An exposed strand edge on a protein poses a mixed chemical problem: its backbone groups need hydrogen-bond partners, while the side chains around it may be oily or charged. The site on small nuclear ribonucleoprotein Sm D3 from Stramenopiles is such a surface, with strands flanked by a short helix and loops. Here a 71-residue minibinder is varied against it.

Target sequence: TVGVPISLLHEGEGRTVTVELKNGEVYRGHLAESEDSMNCQLSDVVLTQRDGQKAKLELVYVRGSQIKLVILPDILKNSPLLGKV

Starting binder: GKIEMSKEQLKKYSRLDKTAGEDENGLSIALEKLDENRWLLAIKRGKKIELYLANSYEEFYEILDEAKKQQ

Predicted starting complex, target first:
């Protein structure tokens, strides 16, 4: 039921992505794995908390239901999604 | 389809561009879930950010196709 954004999220695997959660926390890290439910595993993460304080995390599993926004750099230049023809 | 971006949304995506873009390219796509079947895509090209509403994966693909052609 969430297939369209998930396909794009899968294109971000192997890249550094930024994920903002509904609670205002921002995770920036290497997208190691993503699931159809938008659950994703990030590595080498810098967490920016609501107050601006930063923390480092080696590995974070983020529940898709908690994700408000995902930022994918450079995806348009090399996206296989546009290779459907 | 393309929709109007509020001043608050423009400010948010401009700020997130800096966070996302440690390399020279910065933000390409910000994907935001609105509800079970609707997604908001903020697509940046150069300094211009455009906002799109996708109501299906077919519409989602159409939006991405259009964005790539404009690169």
């Amino acid at each position: 039921t969430v297939g369209v954004p998930i396909s794009l999220l899968h294109e971000g695997e192997g890249r550094t992505v930024t994920v903002e959660l509904k609670n205002g926390e921002v995770y920036r890290g290497h997208l190691a794995e993503s699931e159809d439910s938008m659950n994703c595993q990030l590595s080498d993460v810098v967490l920016t908390q609501r107050d601006g304080q930063k923390a480092k995390l080696e590995l974070v599993y983020v529940r898709g239901s908690q994700i408000k926004l995902v930022i994918l750099p450079d995806i348009l230049k090399n996206s296989p999604l546009l290779g459907k023809v | 389809g393309k929709i109007e971006m509020s001043k608050e949304q423009l400010k948010k995506y401009s700020r997130l561009d800096k966070t996302a873009g440690e390399d020279e390219n910065g933000l390409s796509i910000a994907l935001e879930k609105l509800d079970e079947n609707r997604w908001l895509l903020a697509i940046k090209r150069g300094k211009k950010i455009e906002l799109y509403l996708a109501n299906s994966y077919e519409e989602f693909y159409e939006i991405l196709d259009e964005a790539k052609k404009q690169q």

Every structure and every effect on binding below comes from a computer prediction, so each is at best a plausible estimate and none has been measured. Each candidate is made from the incumbent, the best design so far, and compared with it. Its substitutions are carried forward only if it comes out ahead. Target residues are labelled as such, and all others belong to the binder.

Q: L31, in the binder's first strand, forms a backbone hydrogen bond with target V70. What does L31N do?

A: It comes out behind in the prediction, with no reliable placement on the target. Asparagine could make the same backbone bond, so the likely cause is its polar side chain, which is less suited than leucine to a strand in nonpolar surroundings.

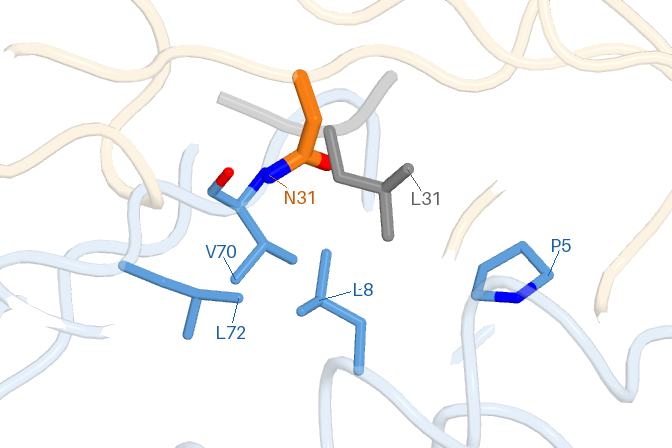
L31N is overlaid on the earlier pose near target P5, L8, V70 and L72, with the old side chain gray, the new one orange and target residues blue. Throughout, dashed lines are the polar contacts of just the one model drawn; the discussion ignores those that don't recur across predictions.

Q: W39, in the second strand, rests against target P5 and M38, and the terminal Q71 touches target L76. How do W39Y and Q71V fare together?

A: The pair gives a predicted loss and leaves the binding position uncertain. Tyrosine may cover less of the proline and methionine surface than tryptophan does, though Q71V could also be responsible.

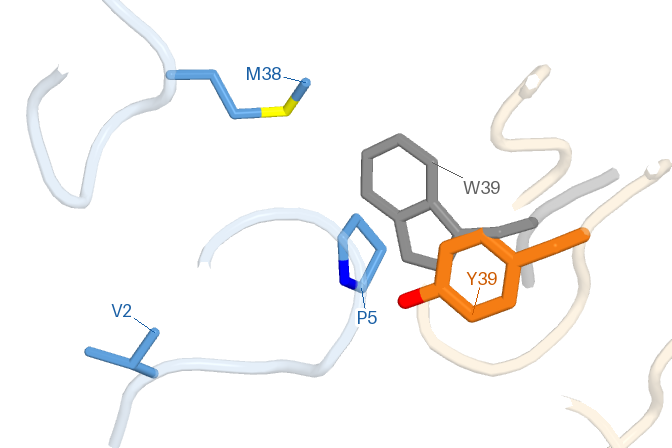
W39Y is shown with target V2, P5 and M38.

Q: Loop residue N25 hydrogen-bonds to target D74, while the binder's K68, in the second helix, grazes target L76 and S79. What follows from N25A with K68L?

A: This candidate falls behind in the prediction, and no dependable complex emerges. Alanine gives up a hydrogen-bonding side chain and leucine gives up a charge; either might matter.

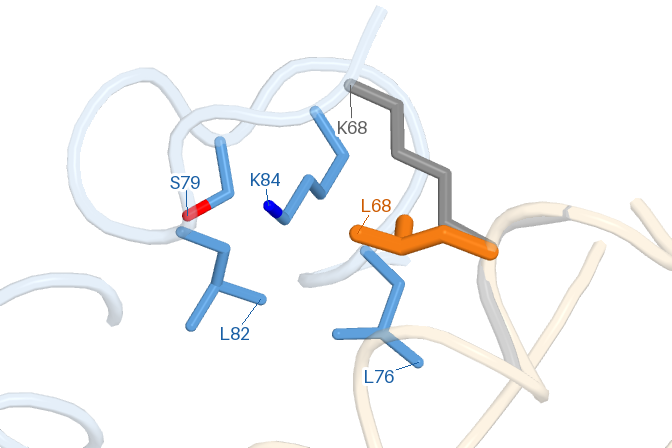
K68L appears beside target L76, S79, L82 and K84.

Q: A20, in the first helix, lies against target I71 and makes a backbone hydrogen bond to target R28. What is the effect of A20L?

A: It is a predicted loss, without a trustworthy pose. Alanine lets a helix approach a sheet closely, and the larger leucine probably does not fit the space over target I71.

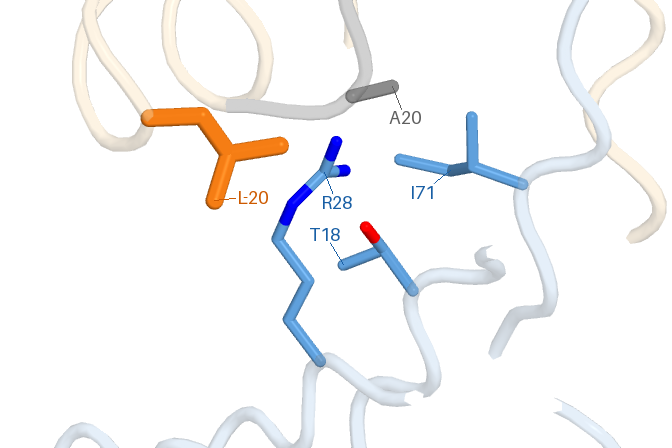
A20L is laid onto the earlier pose, near target T18, R28 and I71.

Q: S28, in the first strand, pairs its backbone with target L72 and touches target P73 and D74. L64, in the second helix, meets target L8. What happens with S28N and L64Q?

A: The prediction is about level, and the incumbent stays. The binder adopts a different pose, with N28 skimming target L82 and G83 and Q64 making no lasting contact. The tie therefore says little about how either residue suits the original arrangement.

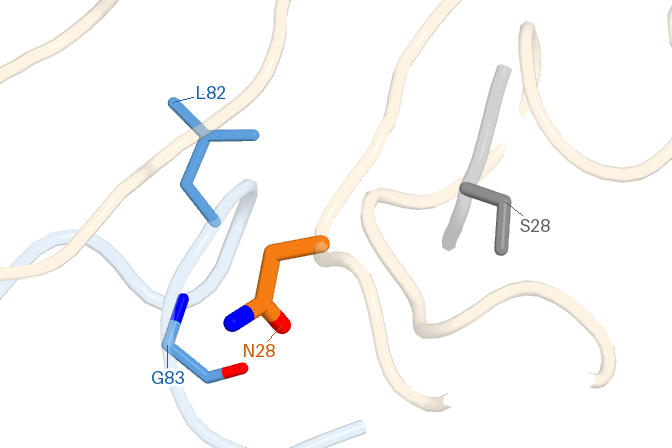
S28N is shown near target L82 and G83, with the old binder laid onto the new pose.

Q: A20 faces target I71, and S28 hydrogen-bonds to the backbone of target D74. What do A20V and S28T do?

A: They come out behind in the prediction, with the placement unresolved. Both new side chains branch close to the backbone. Crowding at position 20 would agree with A20L, but the threonine's share is unknown.

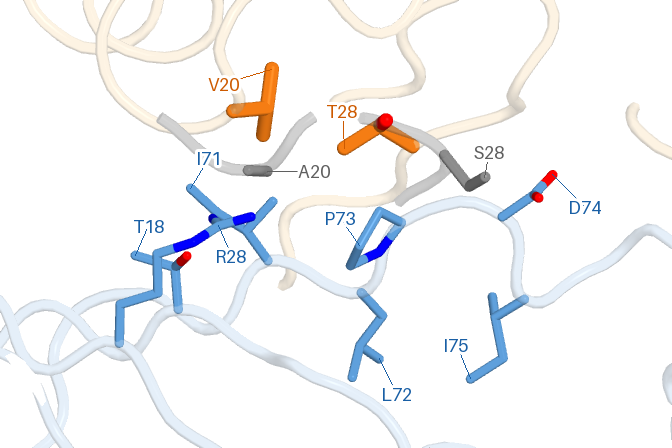
S28T and A20V are drawn with target T18, R28 and I71 through I75.

Q: A67, in the second helix, only brushes target L76. How does A67M compare?

A: It brings a predicted loss. With no reliable complex to inspect, the contacts offer no explanation, although the longer side chain might disturb the helix's packing.

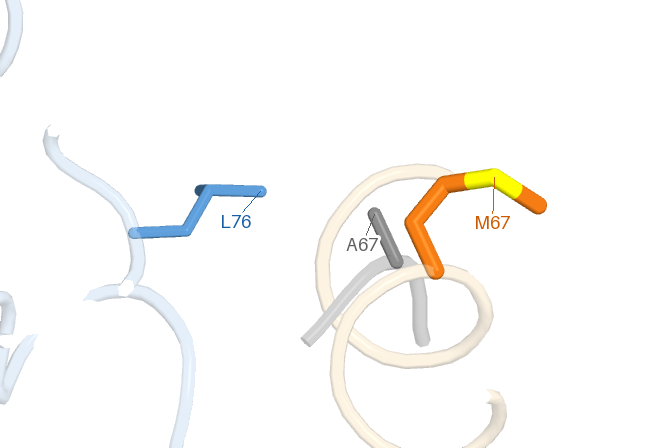
A67M is shown next to target L76.

Q: E32, in the first strand, lightly touches target K68 and L69, and W39 covers target P5 and M38. What comes of E32W with W39M?

A: The candidate ends up behind in the prediction and lacks a settled pose. Removing an acid near a target lysine could hurt, as could replacing a broad ring with a flexible chain.

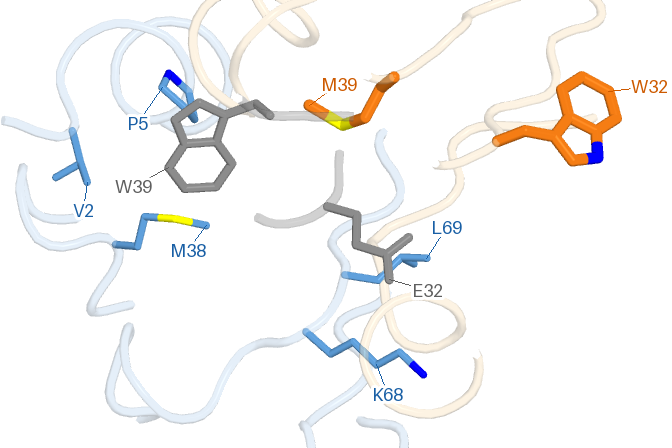
E32W and W39M are overlaid on the earlier pose, with target V2, P5, M38, K68 and L69.

Q: K12, in the first helix, sits near the like charge of target K68. What if K12F accompanies W39L, at the contact with target P5 and M38?

A: The predicted loss is large, and the binder cannot be placed with confidence. Every candidate replacing W39 has fallen behind, which suggests that its large ring matters, but each carries a second substitution.

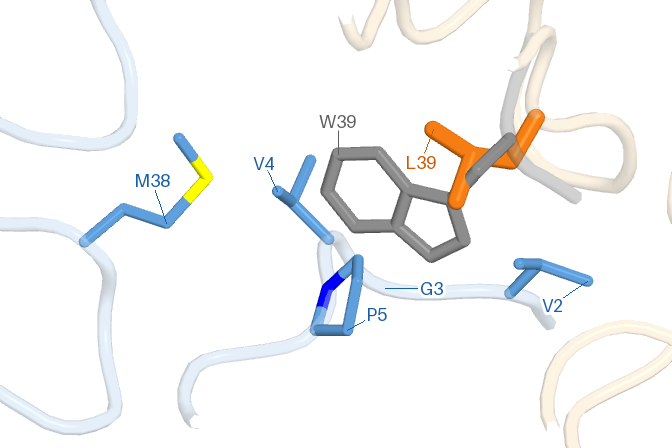
W39L appears with target V2, G3, V4, P5 and M38.

Q: T19, in the first helix, grazes target R28, and Y57, in the second, leans on target V4. How do T19I and Y57D fare?

A: They come out far ahead in the prediction, and both pass into the new incumbent. I19 lies against target V26 and T48, and D57 against target G3 and V4. L16 also reaches target V26 and E32 settles on target L69, while N25 loses its bond to target D74 and I29 its contact with target I75. Isoleucine plausibly extends the nonpolar cover of the sheet, and aspartate may suit the start of the target helix, where backbone amides attract negative charge. Neither substitution can be credited alone.

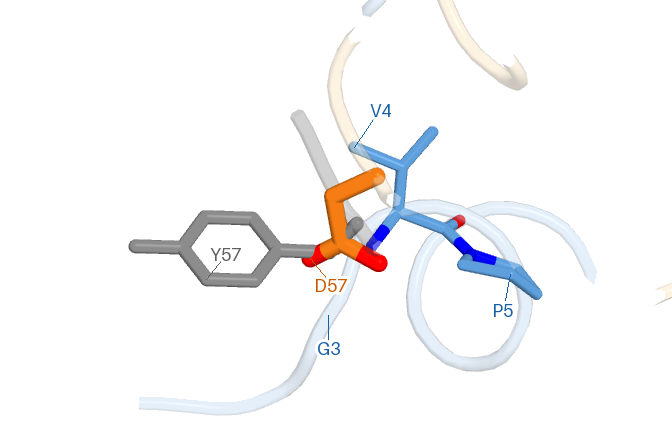
Y57D is shown with target G3, V4 and P5.

Q: N25 now just skims target P73 and D74, while E32 touches target L69 and forms a salt bridge with target K68. What do N25Y and E32W do?

A: A large predicted loss follows. Y25 hardly reaches target D74, and W32 keeps the same neighbors but cannot pair charges with the lysine. The first helix's contacts shift too: I19 trades target T48 for target T18 and I71, and L16 leaves target V26. The missing salt bridge is a plausible contributor.

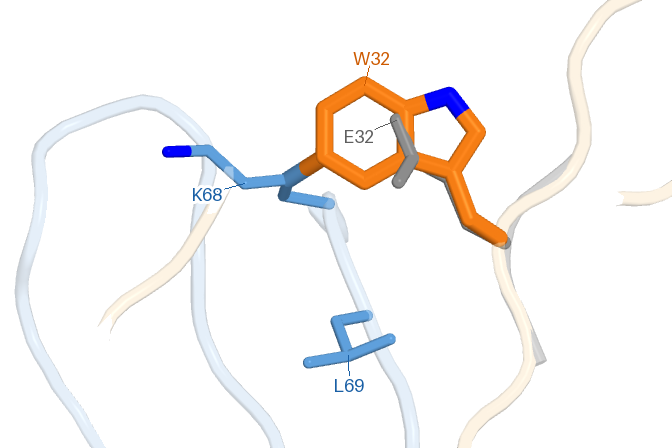
E32W is drawn beside target K68 and L69.

Q: The binder's K68 rests on target L82 in this incumbent. What is the effect of K68I?

A: It falls far behind in the prediction. I68 touches both target L76 and L82, but loop residue E22 loses its salt bridge to target K54, and E32 comes off target L69. The extra local contact may come at the price of a poorer fit elsewhere.

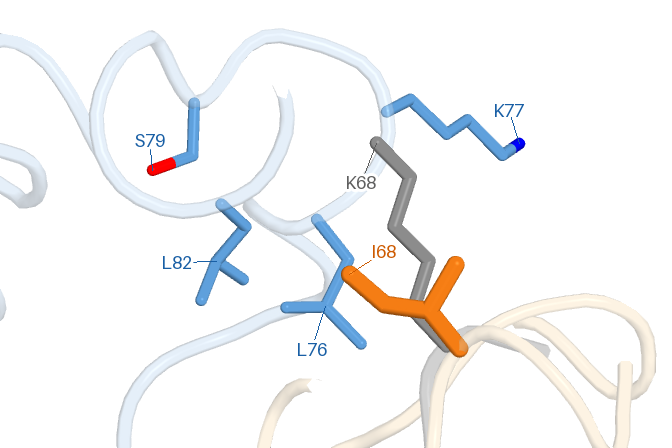
K68I appears with target L76, K77, S79 and L82.

Q: S28 touches target P73, and L31 meets target V70 through both packing and a backbone bond. What happens with S28D and L31K?

A: The result is a large predicted loss. In an altered pose, D28 has no stable partner and K31 only brushes target P5. Two new charges on the pairing strand are probably costly to bury, in keeping with the result for polar L31N.

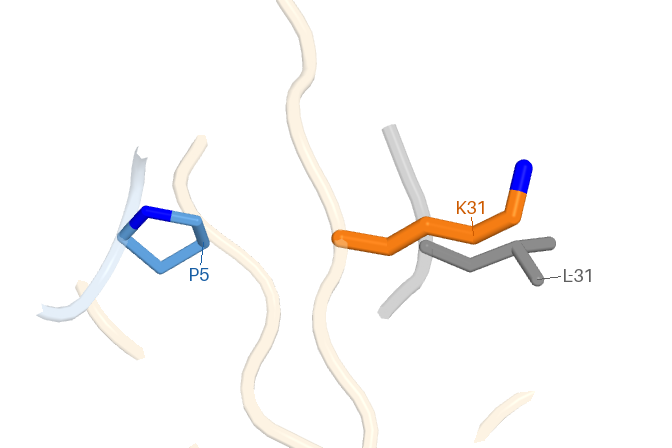
L31K is shown near target P5, with the old binder laid onto the new pose.

Q: N25 lies at the fringe of target P73 and D74, and Q71 contacts target L76. How does N25Q with Q71D compare?

A: The prediction is essentially unchanged, so neither is kept. Q25 remains peripheral, D71 finds no consistent partner, and A20 no longer presses on target I71. The terminal contact with target L76 seems dispensable here.

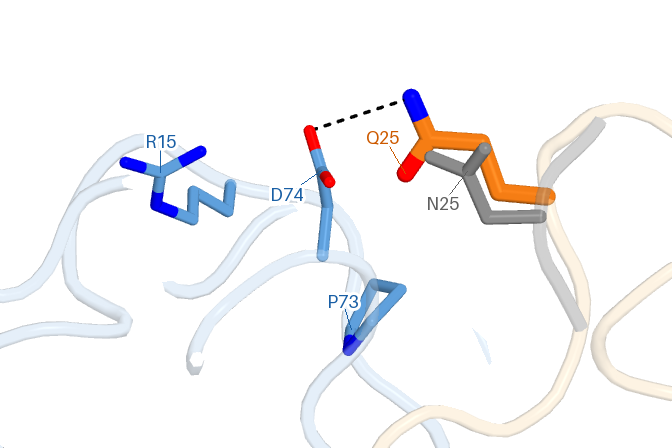
N25Q is drawn with target R15, P73 and D74.

Q: L27, in the loop before the first strand, sits against target I71. What does L27Y do?

A: It comes out far behind in the prediction. Y27 instead touches target D74 and pairs with its backbone, while L16 loses target V26, I19 loses target T48, and the bridge from E22 to target K54 breaks. The bulkier ring probably cannot occupy leucine's place, and the new hydrogen bond does not appear to compensate.

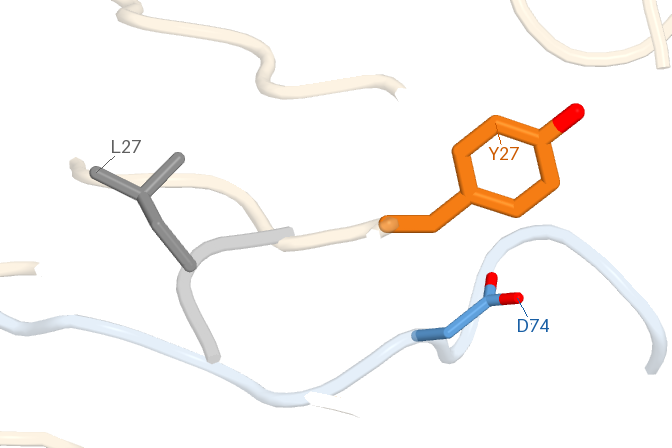
L27Y is shown by target D74, with the old binder laid onto the new pose.

Q: I29, in the first strand, lies against target L72 and pairs with its backbone. What follows from I29V?

A: It gives a predicted gain, and V29 joins I19 and D57 in the incumbent. It keeps the backbone bond and nestles against target I75 and L76. I19 gains a backbone bond to target R28 and gives up target T48. Valine retains the branching that favors strands, and being one carbon smaller may let the surfaces seat better.

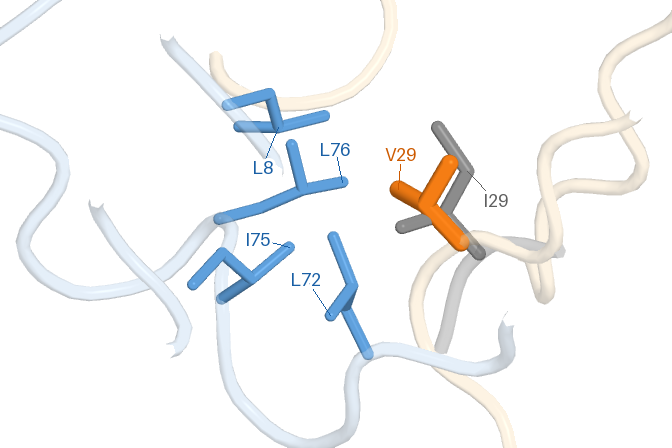
I29V appears with target L8, L72, I75 and L76.

Q: L27 contacts target I71, while D57 touches target G3 and V4 and hydrogen-bonds to the latter's backbone. How do L27W and D57M fare?

A: They produce a large predicted loss and leave the binder's position in doubt. Methionine cannot reproduce aspartate's hydrogen bond, and tryptophan may crowd position 27 as tyrosine seems to. Their shares cannot be separated.

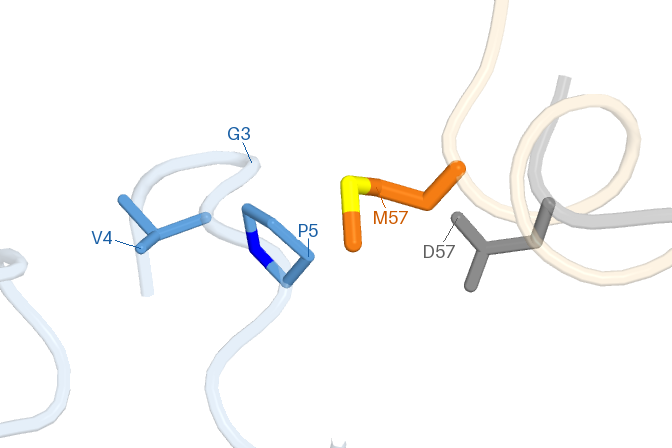
D57M is shown with target G3, V4 and P5.

Q: S28 lies on target P73, and D57 bonds to the backbone of target V4. What comes of S28N with D57Q?

A: This candidate lands far behind in the prediction. N28 touches target P73, D74 and L76, but Q57 keeps no hold on the target. The salt bridges from R15 to target E20 and from E32 to target K68 disappear, and W39 leaves target M38. Losing aspartate's grip on the helix end is a likely cause, though S28N may contribute.

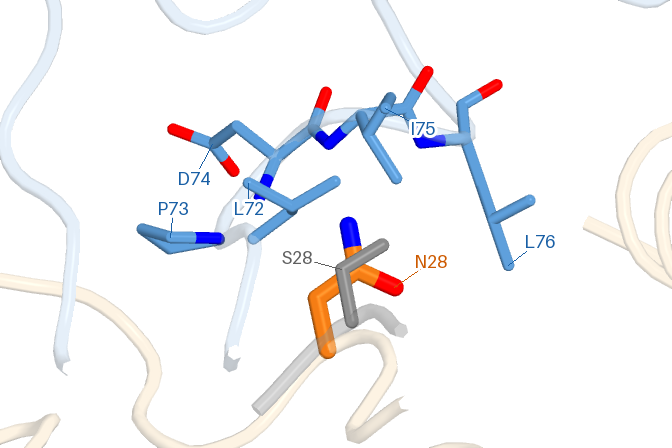
S28N is drawn with target L72 through L76.

The best design overall carries T19I, I29V and Y57D. It comes out far ahead of the start in the prediction, with a confidently modelled interface.

Final binder: GKIEMSKEQLKKYSRLDKIAGEDENGLSVALEKLDENRWLLAIKRGKKIELYLANSDEEFYEILDEAKKQQ

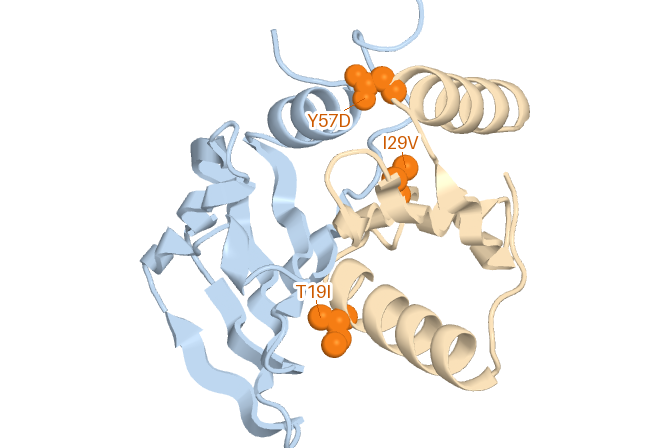
The whole final complex has the target in pale blue and the binder in pale orange, with orange spheres for side chains that differ from the start.

The predictions favor a binder strand that pairs with target V70 and L72, carrying leucine at 31 and compact valine at 29. Beside it, L16, I19, a small A20 and L27 cover the nonpolar surface of target V26, L69 and I71. Around the target helix, the predictions favor the broad ring of W39 over target P5 and M38, nonpolar F60 and L64 at target L8, and a short, acidic D57 at the backbone of target V4. Salt bridges line the rim, from R15, E22, D23 and E32 to target E20, K54, R28 and K68 respectively. Several of these preferences rest only on paired substitutions or modelled contacts.

The predictions argue against bulk at binder positions 20 or 67, aromatic rings at 27, polar residues at 31, and aliphatic replacements for the binder's K68. They also disfavor adding a local contact when it costs packing and salt bridges elsewhere in the interface.